User: The target is an acetyltransferase from Actinomycetota: MSEIEIQVRRFDAAESQALIRAALADLGQRYGGSGDETPVDAAEFEPPAGTFLVAYLDGRPVGCGGWRSHGDDGETAELKRMYTAPAARGRGVARSVLAAVERSAREQGRKRIILECGDRQPEALALYTAAGYEPIPNFGFYRNEPGCLSFARPL

The starting nanobody, numbered sequentially along its chain, is: QVQLVESGGGLVQAGGSLRLSCAASERLSNYPILGWFRQAPGKEREFVAAISWRFGDTDYADSVKGRFTISRDNNKNTISLQMNSLKPEDTAVYYCAANKYGRYYGSEEGYDHWGQGTQVTVSS

In silico complex, binder last:
Amino acid sequence: MSEIEIQVRRFDAAESQALIRAALADLGQRYGGSGDETPVDAAEFEPPAGTFLVAYLDGRPVGCGGWRSHGDDGETAELKRMYTAPAARGRGVARSVLAAVERSAREQGRKRIILECGDRQPEALALYTAAGYEPIPNFGFYRNEPGCLSFARPL
Amino acid sequence: QVQLVESGGGLVQAGGSLRLSCAASERLSNYPILGWFRQAPGKEREFVAAISWRFGDTDYADSVKGRFTISRDNNKNTISLQMNSLKPEDTAVYYCAANKYGRYYGSEEGYDHWGQGTQVTVSS
Repeated sequence: MSEIEIQVRRFDAAESQALIRAALADLGQRYGGSGDETPVDAAEFEPPAGTFLVAYLDGRPVGCGGWRSHGDDGETAELKRMYTAPAARGRGVARSVLAAVERSAREQGRKRIILECGDRQPEALALYTAAGYEPIPNFGFYRNEPGCLSFARPL
Repeated sequence: QVQLVESGGGLVQAGGSLRLSCAASERLSNYPILGWFRQAPGKEREFVAAISWRFGDTDYADSVKGRFTISRDNNKNTISLQMNSLKPEDTAVYYCAANKYGRYYGSEEGYDHWGQGTQVTVSS
């Protein structure tokens, strides 16, 4: 039985960047563009104000996700860069990464987690709905885009 | 089916304030997003403000930002709209609405239930 191993990794590490590039390419294919143009800085994903996680299946990196601080209140984490490689989909990787991101943010004192998601990402919408995320008004870079959806969950 | 009833409308002079309230026949916690819309004579119904019932996050139309505040009260099962620095352009019938799925909260097509409206008139 394959076991999912999740490890903290630097956002700017080569392995992390390979997964991030794949995530952005997947979004680009869905929306016909560059993927996600939201400004990010690798430092935002460093403890204690953020983190980045890589998931391994049989020693191979197959997924990722992270959180960064949102606003200045010390209470809100923003989920970013969730991705599961196609060959590893349907095996609980995304759910395991999401749980680990949520645990990391909670351990750093965050009281809720928010995210942006597009209406052309039905797998992501299903994941977040099943995990108890609820809709909120838009907040991020894409807040005025018609297909942008925003969600929150208490931690 | 939730029934929504607005109150608090009336006549007010420009620069004045008014507070609208929206009561509901069912728990508003069943609706992730609640909103206020308005319709001036001869115009399309337009978005004013929205709030997440559970989390309190808000969004506003540009024309009302800084002047209007949407809020919710769990004990009273209501949402409210505090309207300050009112202008004649704010004259409209104001509607509260409930969005079951939380999508498209900035347009009327995203809302499943509507109140009958309350008239707000701002005189010069």

Model: Every structure and every verdict on binding here comes from computation, not from experiment.

User: What does D57E/Y105L do to the nanobody?

Model: D57 in CDR2 forms a salt bridge with target R112 and touches target I136. Y105 in CDR3 lies against target P137 and N138, hydrogen-bonding to the latter's backbone. The mutant ranks far worse. It has no reliable pose, so contacts cannot show whether the longer acid or the lost ring is responsible.

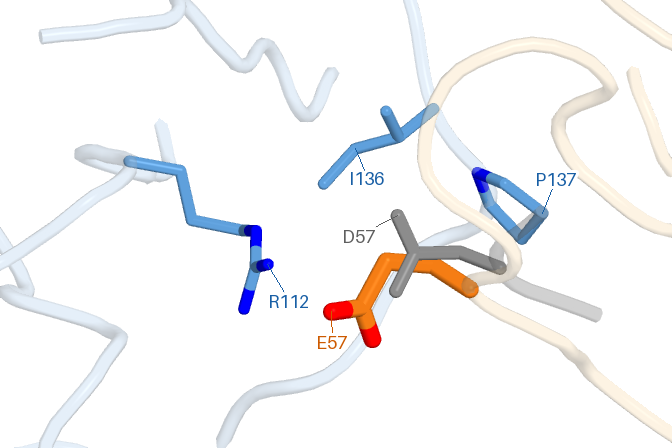
D57E is shown near target R112, I136 and P137, with the old side chain gray, the new one orange and target residues blue. The close-ups each come from a single predicted structure, whose polar contacts are dashed; the text goes by what most predictions agree on, which may be fewer bonds.

User: What about P32S/D57G/R103F?

Model: P32 in CDR1 rests on target P135, D57 pairs with target R112, and R103 in CDR3 meets target L149. Predicted affinity falls sharply. S32 hydrogen-bonds to the backbone of target P135 and F103 reaches target P135 and F151, but G57 only grazes target P137. The new contacts may not repay the lost ones, and removing proline while adding glycine could loosen the loops.

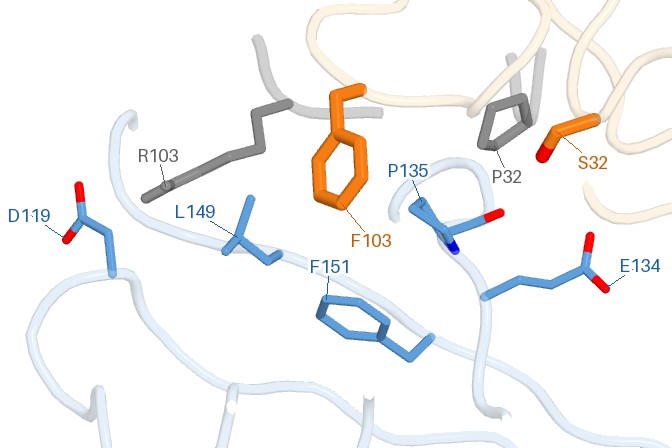
R103F and P32S appear with target P135, L149 and F151.

User: And F55D/D59Y?

Model: In CDR2, F55 covers target I136, A152, R153 and P154, while D59 forms a salt bridge with target R143. This mutant is predicted to bind more weakly. The pose shifts, leaving D55 without a lasting contact and Y59 brushing target G33. A carboxylate probably suits the largely nonpolar patch poorly, though the lost salt bridge may also matter.

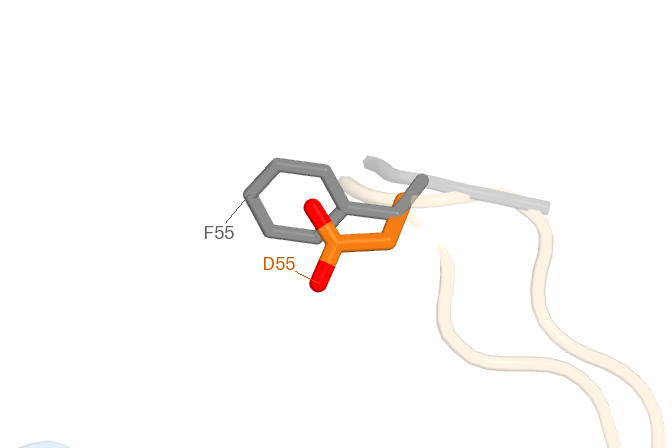
F55D is shown with the old binder overlaid on the new pose and no target residue near enough to draw.

User: How does I33V/T58E fare?

Model: I33 in CDR1 sits against target I136 and P137, and T58 in CDR2 skims that proline. The pair ranks worse. V33 contacts target P135 and I136, E58 stays marginal, and binder R54 loses its packing against target E134. The shorter valine may fill the space less well, but its effect is not isolated.

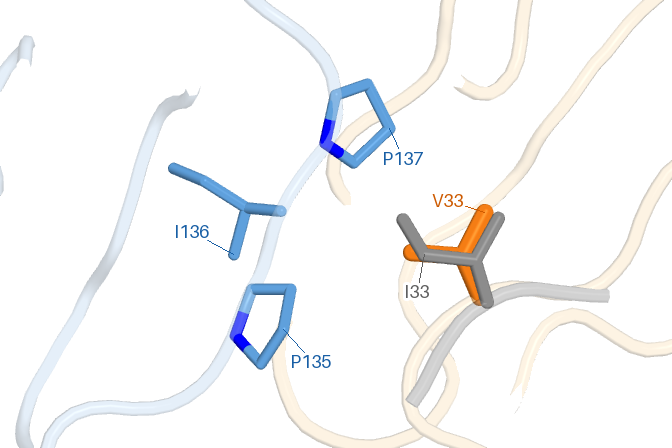
I33V is drawn beside target P135, I136 and P137.

User: What happens with I33K/I51T/Y104T?

Model: I33 leans on target I136 and P137. I51 in CDR2 only grazes target P137, as Y104 in CDR3 does target D119 and P146. Predicted affinity falls steeply, and no dependable pose emerges. Placing a lysine's charge against nonpolar side chains is one plausible cost.

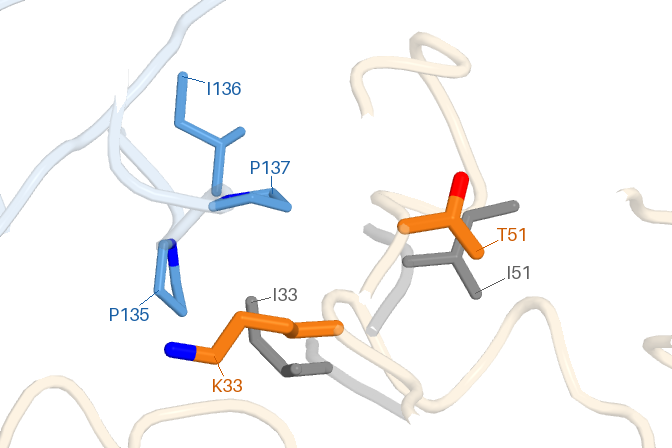
I33K and I51T appear near target P135, I136 and P137.

User: And F55I/Y105K?

Model: These replace the rings lying on the target's A152 patch and on its P137 and N138. The mutant is predicted to bind far more weakly. Its placement is too uncertain to read contacts from, but neither replacement offers the broad, flat face of a ring.

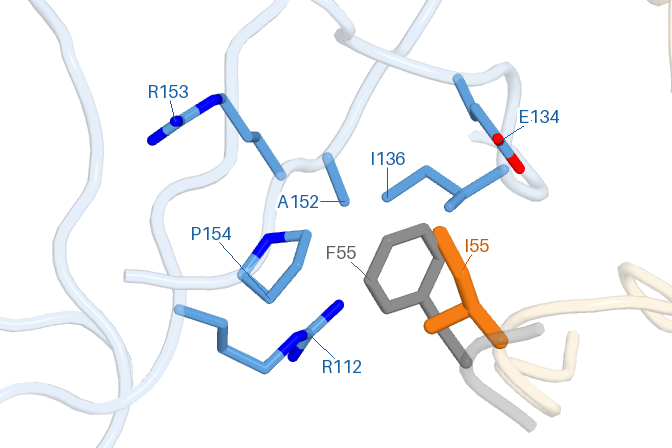
F55I is shown with target I136, A152, R153 and P154.

User: What about F55Y/Y104W?

Model: F55 spans target I136 and A152 through P154, while Y104 has only glancing contacts. This ranks far worse. Y55 touches target R112, I136 and A152 but leaves R153 and P154, and W104 finds no stable partner. Binder R54 also loses target P154. The added hydroxyl may displace the ring, though the bulkier tryptophan could contribute.

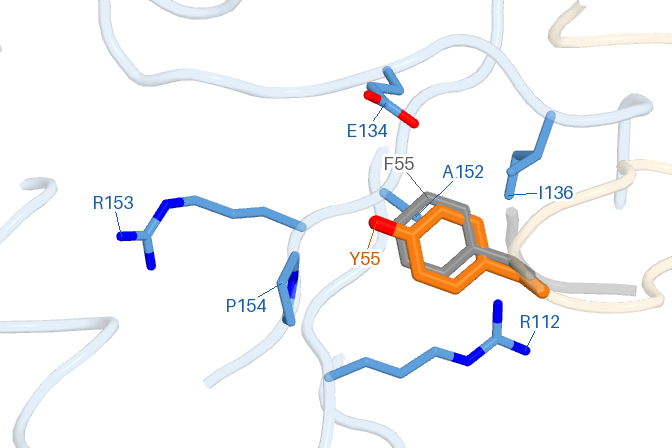
F55Y appears among target R112, I136, A152, R153 and P154.

User: How about I33Y/Y104M?

Model: I33 fits against target I136 and P137, and Y104 brushes target D119 and P146. Binding is predicted to be much weaker, with no trustworthy pose. Tyrosine may be too large for position 33, although there are no contacts to confirm it.

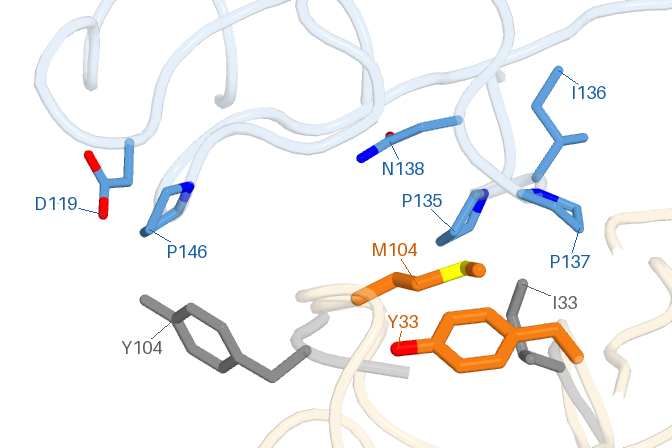
I33Y and Y104M are drawn with target D119, I136, P137 and P146.

User: What does R54Y/R103Y/Y105L do?

Model: R54 in CDR2 forms a salt bridge with target E134 and touches target P154. R103 meets target L149, and Y105 holds target P137 and N138. Predicted affinity drops a long way. The pose is unresolved, so losing the charge pair is only one possible cause.

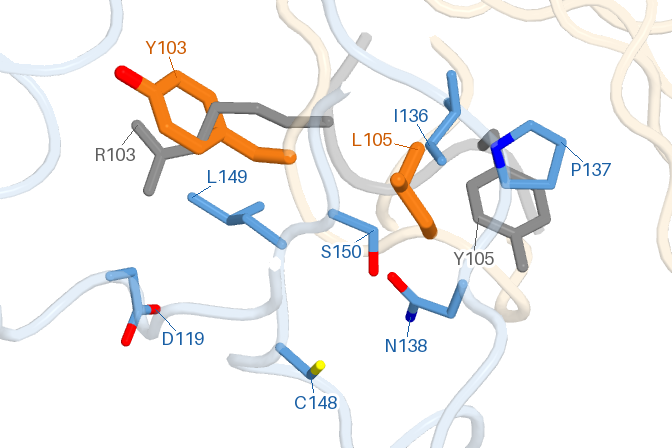
Y105L and R103Y appear with target P137, N138 and L149.

User: And D57A/G102V?

Model: D57 engages target R112 and I136, while G102 in CDR3 hardly reaches target P135. The mutant ranks worse, so the starting nanobody remains the working design. A57 keeps the contact with target I136, and V102 stays peripheral. The salt bridge seems to be given up for too little in return.

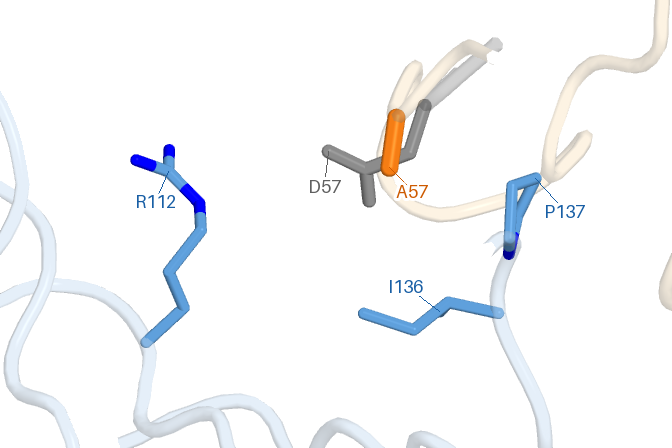
D57A is shown beside target R112, I136 and P137.

User: What about Y101G/Y105Q?

Model: Y101 in CDR3 grazes target P135, and Y105 lies on target P137 and N138. This mutant is predicted to bind more tightly and becomes the working design. Q105 preserves both the packing and the backbone hydrogen bond. Binder Y104 now meets target N144 and bonds to its backbone, and framework D62 pairs with target R143, although D57 loses target I136 and R103 loses target L149. Removing the bulky rings may let the nanobody settle closer to the target's R143 loop, but neither change can be credited alone.

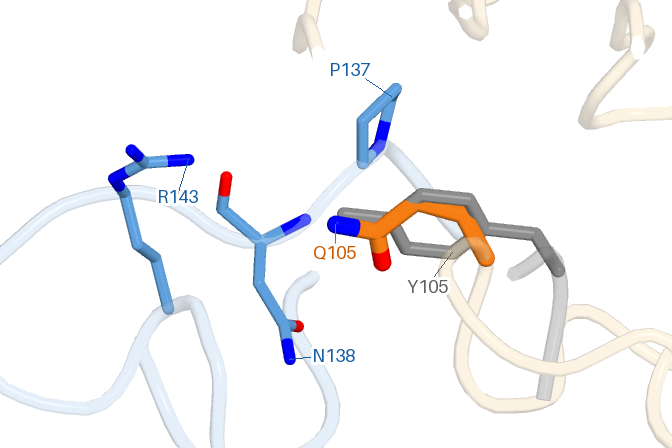
Y105Q appears with target P137, N138 and R143.

User: From there, what does F55W/Q105T do?

Model: F55 covers the patch around target A152, and Q105 contacts target P137 and N138. The result ranks far worse than the working design. W55 keeps the patch and adds target R112. T105 retains the hydrogen bond but loses packing against target N138, and binder Y104 lets go of target N144 and E145. The short, branched threonine may support CDR3 poorly, or tryptophan may shift the fit.

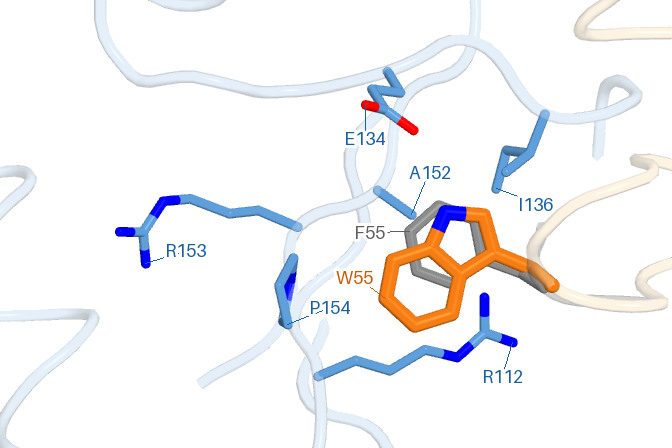
F55W is drawn with target R112, I136, A152, R153 and P154.

User: How does Y31F/D57F/G102P fare?

Model: Y31 in CDR1 has no persistent target contact, D57 pairs with target R112, and G102 skims target P135 and L149. Predicted affinity rises, and all three changes join the working design. F31 remains out of contact, F57 lies across target R112, I114 and I136, and P102 meets target F151. Binder F55 also gains target E134. The new ring plausibly replaces the salt bridge with nonpolar packing that glycine and alanine cannot supply, while proline may stiffen CDR3. Their separate shares are unknown.

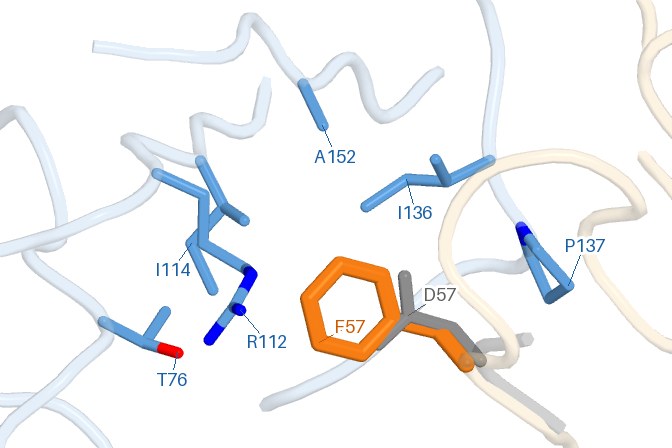
D57F is shown among target R112, I114 and I136.

User: And P102G/Q105Y?

Model: These restore the starting residues where P102 touches target F151 and Q105 touches target P137 and N138. The mutant ranks worse, and the working design stands. G102 loses target F151. Y105 makes the same local contacts as glutamine, yet binder D62 parts from target R143 and binder Y104 from target N144. This suggests that position 105 influences how its neighbors sit, though the glycine may contribute too.

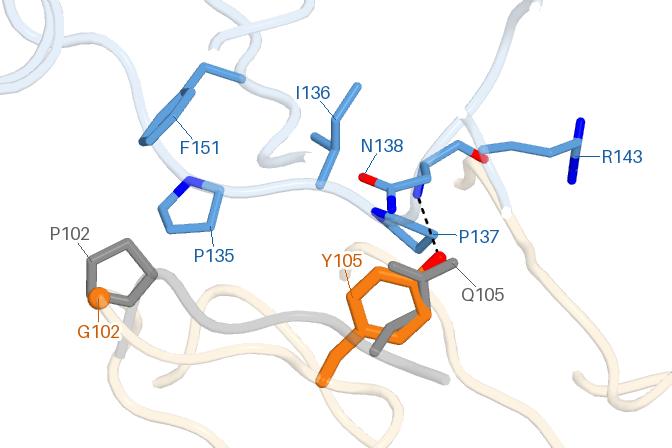
Q105Y and P102G appear with target P137, N138, R143 and F151.

User: What about I33S/Q105Y?

Model: I33 now spans target P135, I136 and P137, and Q105 holds target P137 and N138. Predicted affinity falls greatly. Neither new residue keeps a steady contact, and the binder's links to target R143 through D62, to F151 and to the N144 backbone disappear. Since tyrosine at 105 reaches the target in other designs, the small, polar serine may be removing a central support.

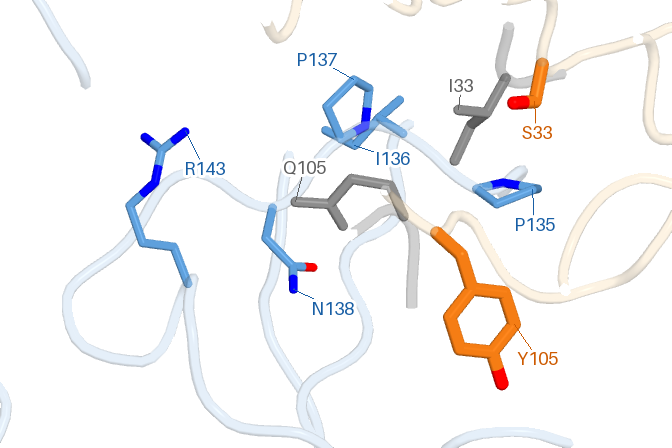
Q105Y and I33S are drawn with target P135, I136, P137 and N138.

User: Which design ranks best overall?

Model: The working design carrying Y31F/D57F/Y101G/G102P/Y105Q ranks far better than the start and has a confidently predicted interface. Its sequence is: QVQLVESGGGLVQAGGSLRLSCAASERLSNFPILGWFRQAPGKEREFVAAISWRFGFTDYADSVKGRFTISRDNNKNTISLQMNSLKPEDTAVYYCAANKGPRYQGSEEGYDHWGQGTQVTVSS

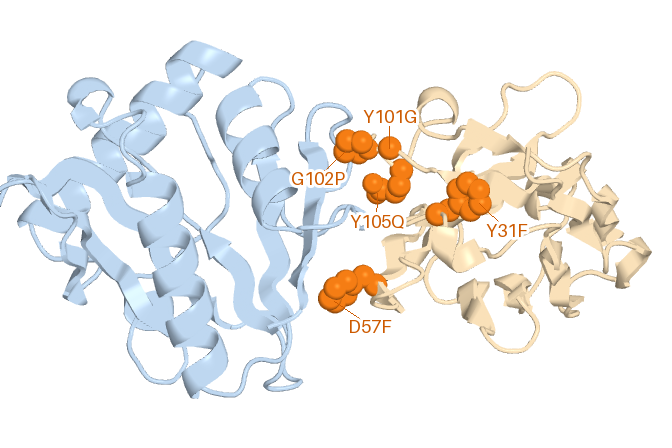
The whole final complex shows the target in pale blue and the binder in pale orange, with side chains that differ from the start as orange spheres.

User: What does this target want from a binder?

Model: The predictions favor nonpolar cover over the target's P135 to P137 loop and neighboring strands. On the binder, that means isoleucine at 33, phenylalanine at 55 and 57, and proline at 102 against target F151, supported by P32 and S52.

Around this core, they favor matched charges, with binder R54 facing target E134 and binder D59 and D62 facing target R143, although binder K65 puts a like charge near that arginine. They also favor backbone hydrogen bonds from binder Q105 to target N138 and from binder Y104 to target N144.

The changes to avoid are smaller, charged or aromatic replacements at 33, departures from phenylalanine at 55, very small residues at 57, and leucine, lysine or threonine at 105. Every mutant combines changes, so these preferences for single positions remain inferences.